# A minibinder at the helical face of a Roadblock/LC7 protein

The starting design is a 64-residue minibinder that lays its second and third helices against a Roadblock/LC7 family protein from Nitrosopumilus. All structures and binding outcomes here come from computation, not from experiment.

Target sequence: MQNLCDKILDLQHVRFAGLISDNGNLYAGGFKKNTAPMVSEKNRQMMYMRFALESSFRKDFDDSFGAFRCSTIQREKISIITINICNYILLVFTEPRIDLQTKVKEIQNIIDDDKRNFLNNLFEKNDM

Starting binder: MMSVDEFLREIKNPSSPDYLLSILQFIFFRLEASGGDEEAREYYQELAFRLFGKWVKVRDRARR

Predicted complex (target, then binder):
Amino acid sequence: MQNLCDKILDLQHVRFAGLISDNGNLYAGGFKKNTAPMVSEKNRQMMYMRFALESSFRKDFDDSFGAFRCSTIQREKISIITINICNYILLVFTEPRIDLQTKVKEIQNIIDDDKRNFLNNLFEKNDM
Amino acid sequence: MMSVDEFLREIKNPSSPDYLLSILQFIFFRLEASGGDEEAREYYQELAFRLFGKWVKVRDRARR
């Protein structure tokens, strides 16, 4: 979990990468070193709660539209990427006005590689 | 206008996670619409924090 966030933080233009639990808590990750938060801690907690709540609403349409995968939000001073991973929401803040489609693909590749490494480690440790 | 405590006591279906979720959606909508009204923003922020905590507990009991 933390290793995933650290790998995403190493990407260019990423300011924050964190895993938000479905309880609205920051489970892992955080801001890139030497990056000042743009909003107060109270407003960040509010934001985490909002993304957890929105994840719950999005499940209402799973039967009709399939499972929710990702979203992007473009704002003047920051861009936001969300990706559902099991019961967590991967929340990523980036610099504004970047190619978000490419950034999502880069992040998804990291997620897929991390899943593959986890499964490989599980098989290697099986029975031992 | 009700206080936060009065609002929470008057919730009709406090054991229904779907009902609490609907109220939370309304509260976050009101937060976005509050604009520069600091008093309204503080009211809905407190309500959201407290109701979200309740919703998590009710949701988790329903999950077993």
């Amino acid at each position: 979990m933390q290793n995933l966030c650290d790998k995403i933080l190493d990407l260019q233009h990423v300011r924050f990468a964190g895993l938000i639990s479905d309880n609205g808590n920051l489970y892992a990750g955080g801001f890139k070193k030497n990056t000042a938060p743009m909003v107060s801690e109270k407003n960040r907690q509010m934001m985490y709660m909002r993304f957890a709540l929105e994840s719950s609403f999005r499940k209402d349409f799973d039967d009709s539209f399939g499972a929710f995968r990702c979203s992007t939000i473009q704002r003047e001073k920051i861009s936001i990427i969300t990706i559902n991973i099991c019961n967590y929401i991967l929340l990523v803040f980036t610099e504004p006005r970047i190619d978000l489609q490419t950034k999502v693909k880069e992040i998804q590749n990291i997620i897929d590689d991390d899943k593959r490494n986890f499964l490989n480690n599980l098989f290697e440790k099986n029975d031992m | 206008m009700m206080s936060v405590d009065e609002f929470l006591r008057e919730i009709k279906n406090p054991s229904s996670p779907d009902y609490l979720l609907s109220i939370l959606q309304f509260i976050f909508f009101r937060l976005e619409a509050s604009g520069g009204d600091e008093e309204a923003r503080e009211y809905y922020q407190e309500l959201a924090f407290r109701l979200f905590g309740k919703w998590v507990k009710v949701r988790d009991r329903a999950r077993r």

On helix 2, the binder's L21 and L24 rest on target L53, Q25 meets F57, and F28 lies against M46, M49, R50 and L53. On helix 3, the binder's Q45 and F49 cover the area around target K42 and M46, F52 reaches M49 and the loop at N23 and G24, and W55 touches S56. Salt bridges join binder E32 to target R50, and binder R59 and R63 to target D22.

Each variant is built on, and compared with, the best design so far, called the incumbent. Changes always refer to binder positions.

## Helix 2 and its charged flanks

E32D leaves predicted binding about the same. Aspartate is one carbon shorter than glutamate but still forms the salt bridge with target R50, which plausibly accounts for the tie. The starting design remains the incumbent.

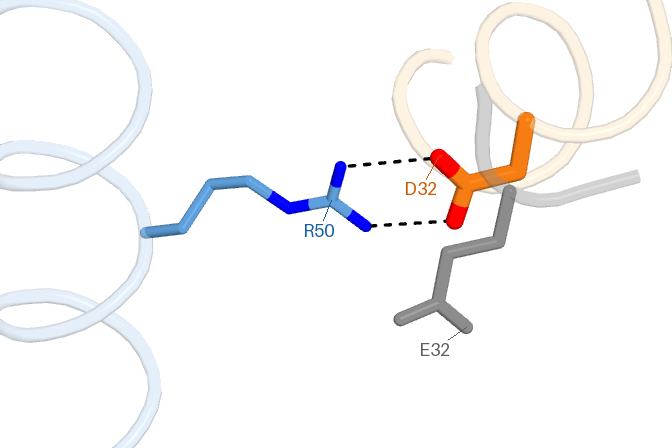
E32D beside target R50, with the old side chain in gray, the new one in orange and target residues in blue. The close-ups each come from a single predicted structure, whose polar contacts are dashed; some don't hold up in repeat predictions, and the text doesn't count them.

With D18R+L31F, the modelled interface improves. D18 had no steady contact, whereas the long, positive R18 forms a salt bridge with target D60. L31 only grazed target M46, and the broader F31 ring packs against it, a pairing that suits methionine's polarizable sulfur. Either change could be responsible, and both are carried forward.

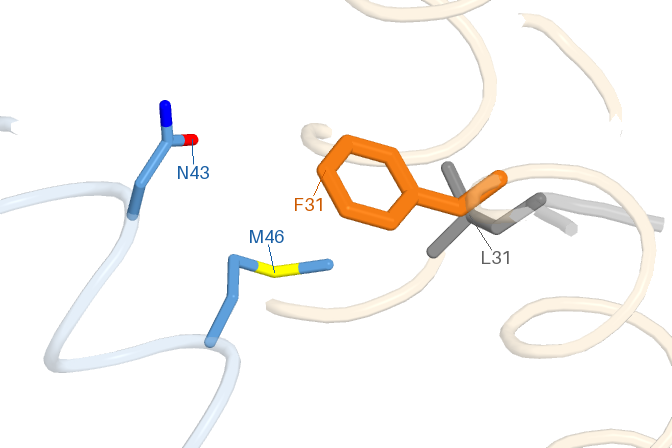
L31F with target N43 and M46.

## The polar contacts of helices 2 and 3

W55Y+R59F makes predicted binding much weaker. W55 lay against target S56, while R59 supplied a salt bridge and a backbone hydrogen bond to target D22, plus a hydrogen bond to N23. Phenylalanine can make none of those bonds, and tyrosine offers less surface than tryptophan. The variant cannot be placed reliably on the target, and the two effects cannot be separated.

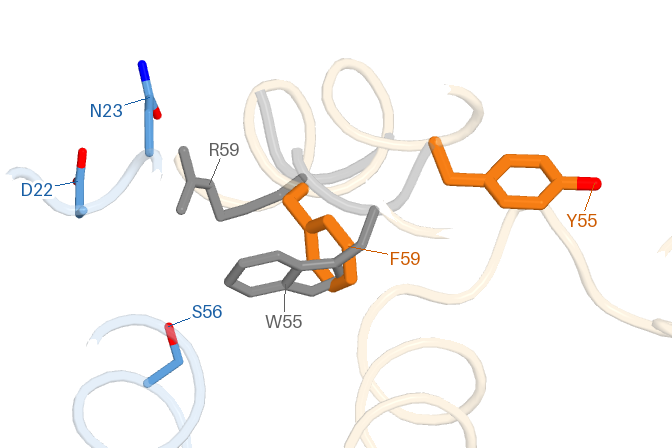
W55Y+R59F laid onto the earlier design's pose, with target D22, N23 and S56.

Under E32R+R63D, the modelled interface deteriorates sharply. Both changes reverse the charge of a salt-bridge partner. No dependable pose emerges, but the old geometry would set arginine against target R50 and aspartate against target D22, so repulsion at either site is a reasonable explanation.

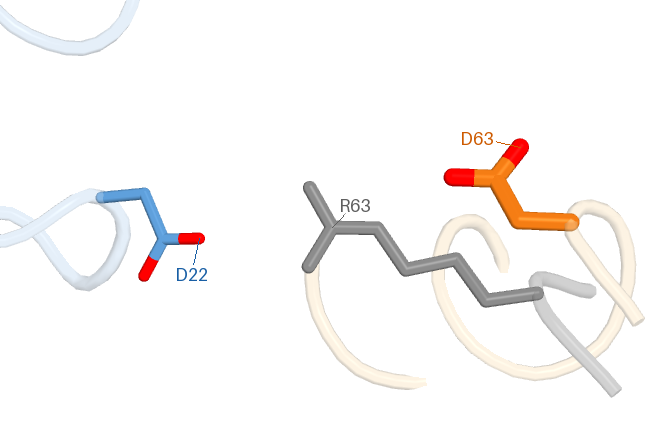
R63D beside target D22.

Predicted binding is also far weaker with Q45E. The binder's glutamine packed against target K42 and M46 and hydrogen-bonded to N43, and the variant has no well-defined placement. Glutamate might seem a good partner for K42, but it cannot donate a hydrogen bond and is costlier to shield from water. Either difference may matter here.

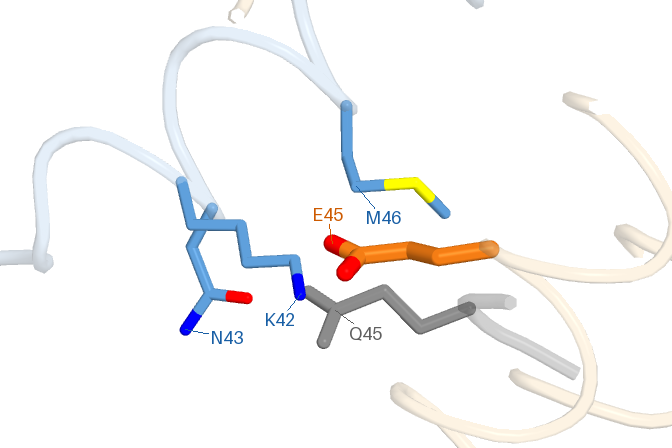
Q45E laid onto the earlier design's pose, with target K42, N43 and M46.

## Along helix 2

R18K+F31V gives weaker predicted binding. Lysine preserves the salt bridge to target D60, while the small valine scarcely reaches M46. Lost packing is the more visible explanation, although lysine may also be a poorer partner than arginine. The incumbent keeps R18 and F31.

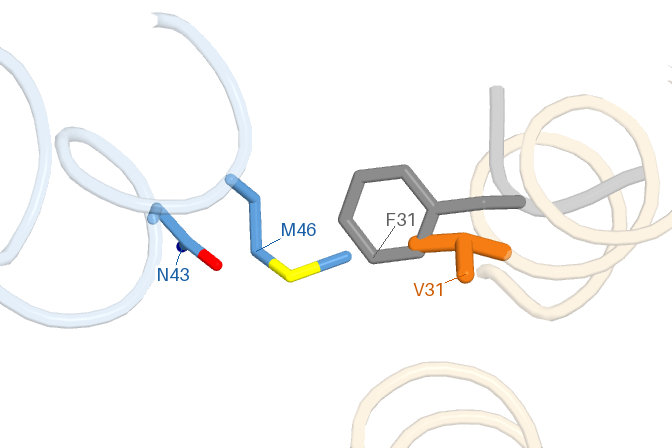
F31V with target N43 and M46.

After F26D, the modelled interface is essentially unchanged. Neither residue makes steady contact with the target, which probably explains why so drastic a chemical swap registers so little. F26 is retained.

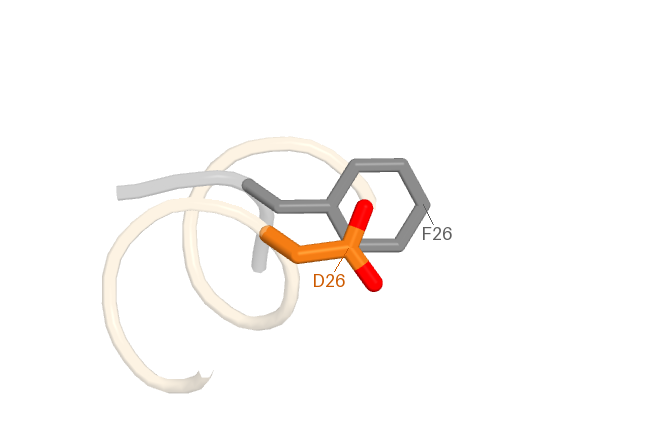
F26D, with no target residue close enough to be drawn.

E32Y weakens predicted binding severely. Tyrosine removes the negative charge that paired with target R50 and adds a bulky ring, and the binder no longer settles into a credible pose. Together with the aspartate variant, this suggests that the position needs an acid.

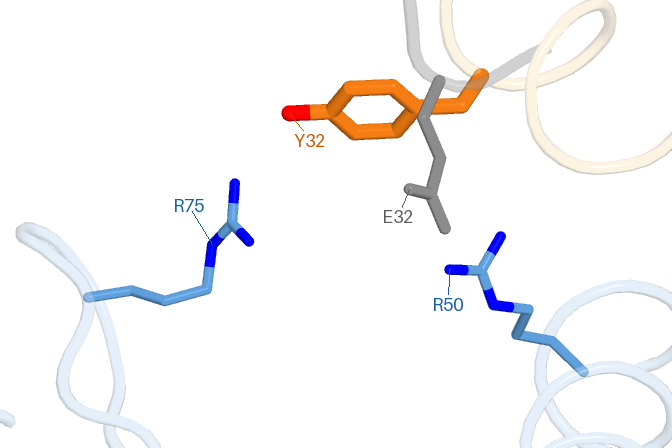
E32Y with target R50 and R75.

The modelled interface improves with S22N. Serine had no steady contact, and the somewhat longer asparagine just brushes target F57. So light a touch does not fully explain the gain. This variant becomes the incumbent.

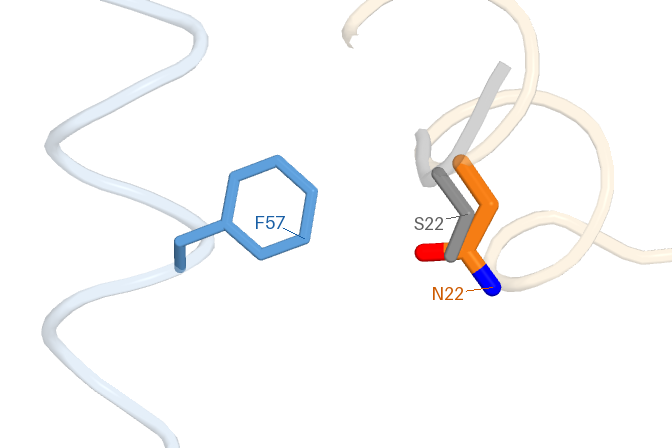
S22N beside target F57.

## The target's loop and hydrophobic patch

With R59Q, predicted binding is much weaker. Glutamine loses all of the arginine's contacts with target D22 and N23 and only skims S56. Farther away, the hydrogen bond from binder Q45 to target N43 also disappears. This change isolates position 59 and suggests that polarity alone is insufficient: the loop appears to need arginine's reach, charge and multiple hydrogen-bond donors.

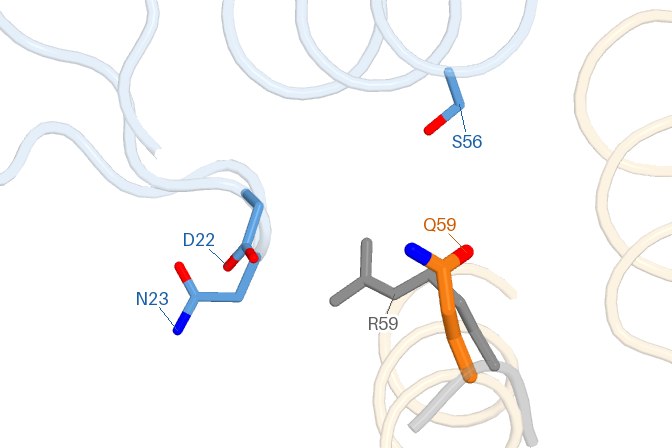
R59Q with target D22, N23 and S56.

F28L causes the modelled interface to deteriorate greatly. Phenylalanine spanned target M46, M49, R50 and L53, whereas leucine reaches only M49. The surrounding contacts shift: binder F52 and W55 gain packing on L53, and E32 on R50, but L21 loses L53 and S56, and F52 loses A52. The broad ring seems both to fill the patch and to hold its neighbours in position.

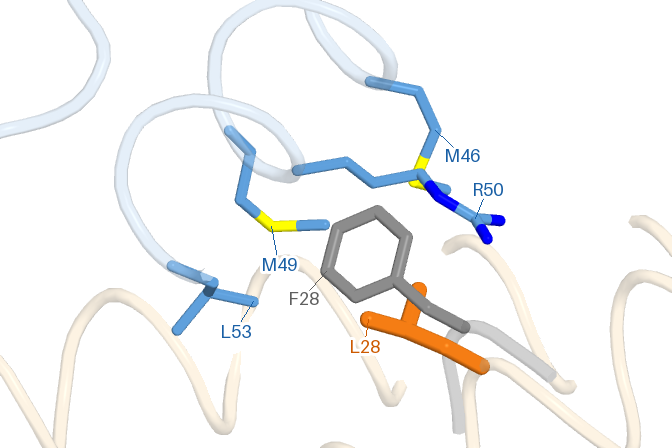
F28L with target M46, M49, R50 and L53.

## Around target R50, K42 and D22

E32D, now made on the incumbent carrying R18, N22 and F31, yields weaker predicted binding. The salt bridge with target R50 again survives, so the contacts do not explain why this outcome differs from the earlier tie. A result on one background need not transfer to another, and E32 stays.

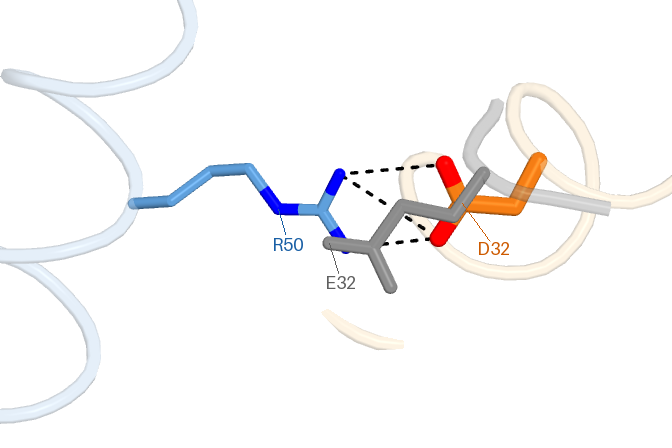
E32D beside target R50.

When Q45E is repeated on this incumbent, the modelled interface again deteriorates badly. The glutamine's contacts with target K42, N43 and M46 give way to an uncertain pose. The agreement across two backgrounds supports a preference for the neutral amide over the acid.

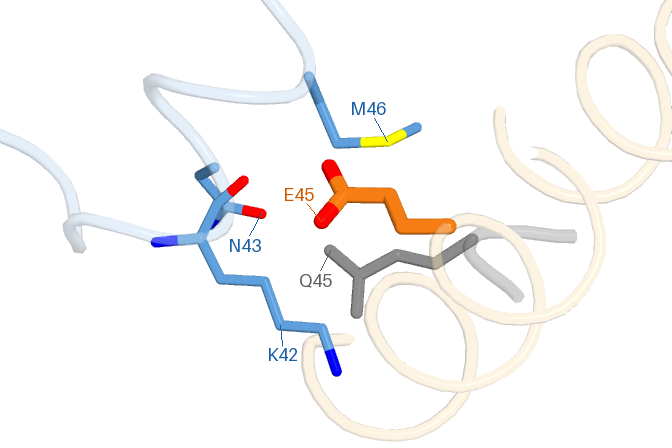
Q45E laid onto the earlier design's pose, with target K42, N43 and M46.

R63W makes no appreciable difference to predicted binding. R63 formed a salt bridge with target D22 but also sat near the positive target K59, and tryptophan makes no steady contact. Losing an attraction and a repulsion together may roughly cancel out. The incumbent keeps R63.

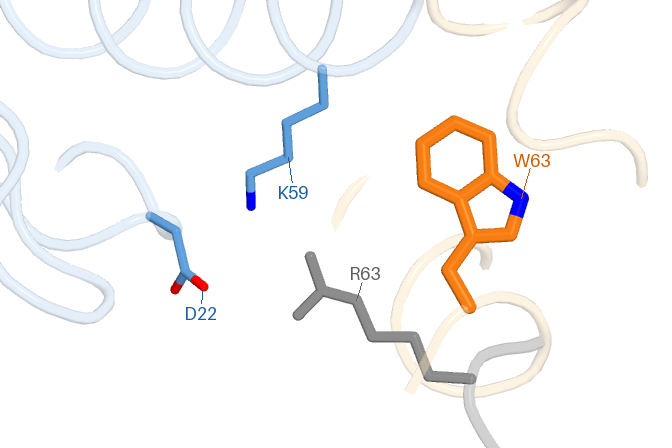
R63W with target D22 and K59.

## The surface from target L53 to D60

Predicted binding is stronger with L21R. Leucine packed against target L53, S56 and F57. Arginine keeps all three contacts, presumably through its long aliphatic stem, and adds hydrogen bonds to the side chain and backbone of S56 and a salt bridge to D60. It seems well suited to this boundary between hydrophobic and polar surface. Elsewhere, binder W55 gains contact with L53, and R63 is no longer close to target K59. R21 joins the incumbent.

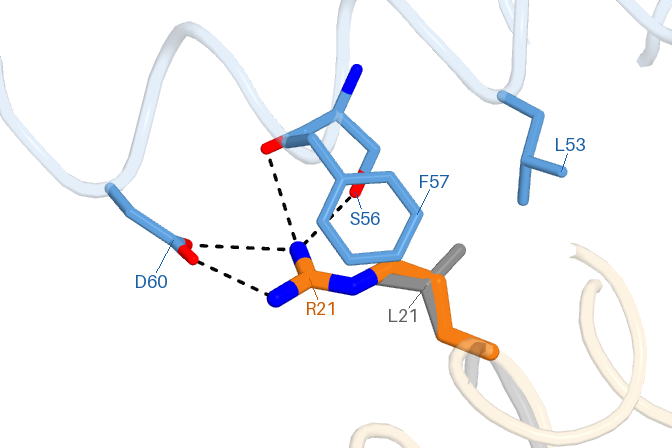
L21R with target L53, S56, F57 and D60.

W55L brings a large deterioration in the modelled interface. Tryptophan covered target L53 and S56, while leucine makes only glancing contact with L53. Binder R21 also loses its packing on S56. Hydrophobicity alone appears insufficient without the reach of the large ring, and W55 is retained.

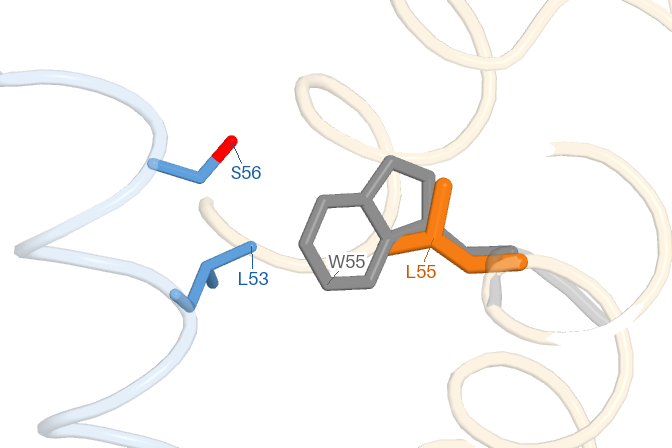
W55L with target L53 and S56.

## The resulting complex

The best design overall carries D18R+L21R+S22N+L31F, all on helix 2. It has a confidently modelled interface, and its predicted binding is far stronger than that of the start.

Final binder: MMSVDEFLREIKNPSSPRYLRNILQFIFFRFEASGGDEEAREYYQELAFRLFGKWVKVRDRARR

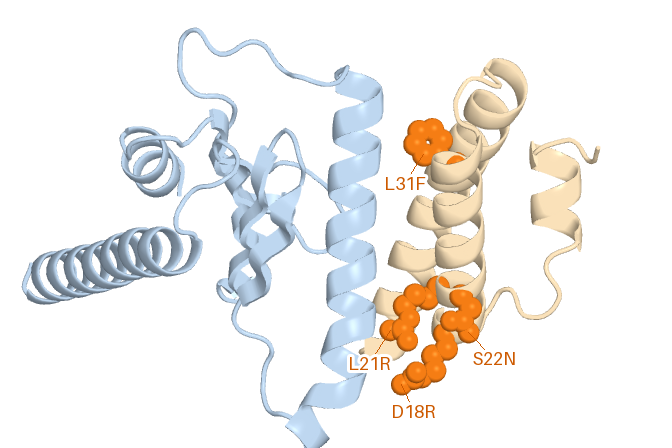
The whole final complex, with the target in pale blue, the binder in pale orange and side chains that differ from the start as orange spheres.

## What the target asks of a binder

The predictions favor large aromatic side chains over the target's M46, M49 and L53. Binder F28 and W55 have the clearest support, since leucine substitutes poorly for either. F31 on M46 appears useful but is only tested alongside changes at position 18. F49 and F52 also pack broadly, though neither is varied.

Around this centre, the models favor arginine at binder position 59 for the target's D22–N23 loop, arginine at 21 for S56 and D60, and probably a positive residue at 18 for D60 as well. Position 32 does best with an acid facing target R50, glutamate being the safer choice. Glutamine suits position 45, and asparagine is preferred to serine at 22. Position 26 tolerates aspartate and position 63 tolerates tryptophan.

The changes to avoid, according to these predictions, are shrinking the central aromatics, replacing R59, removing the acid at 32, placing glutamate at 45 and setting like charges across the existing salt bridges.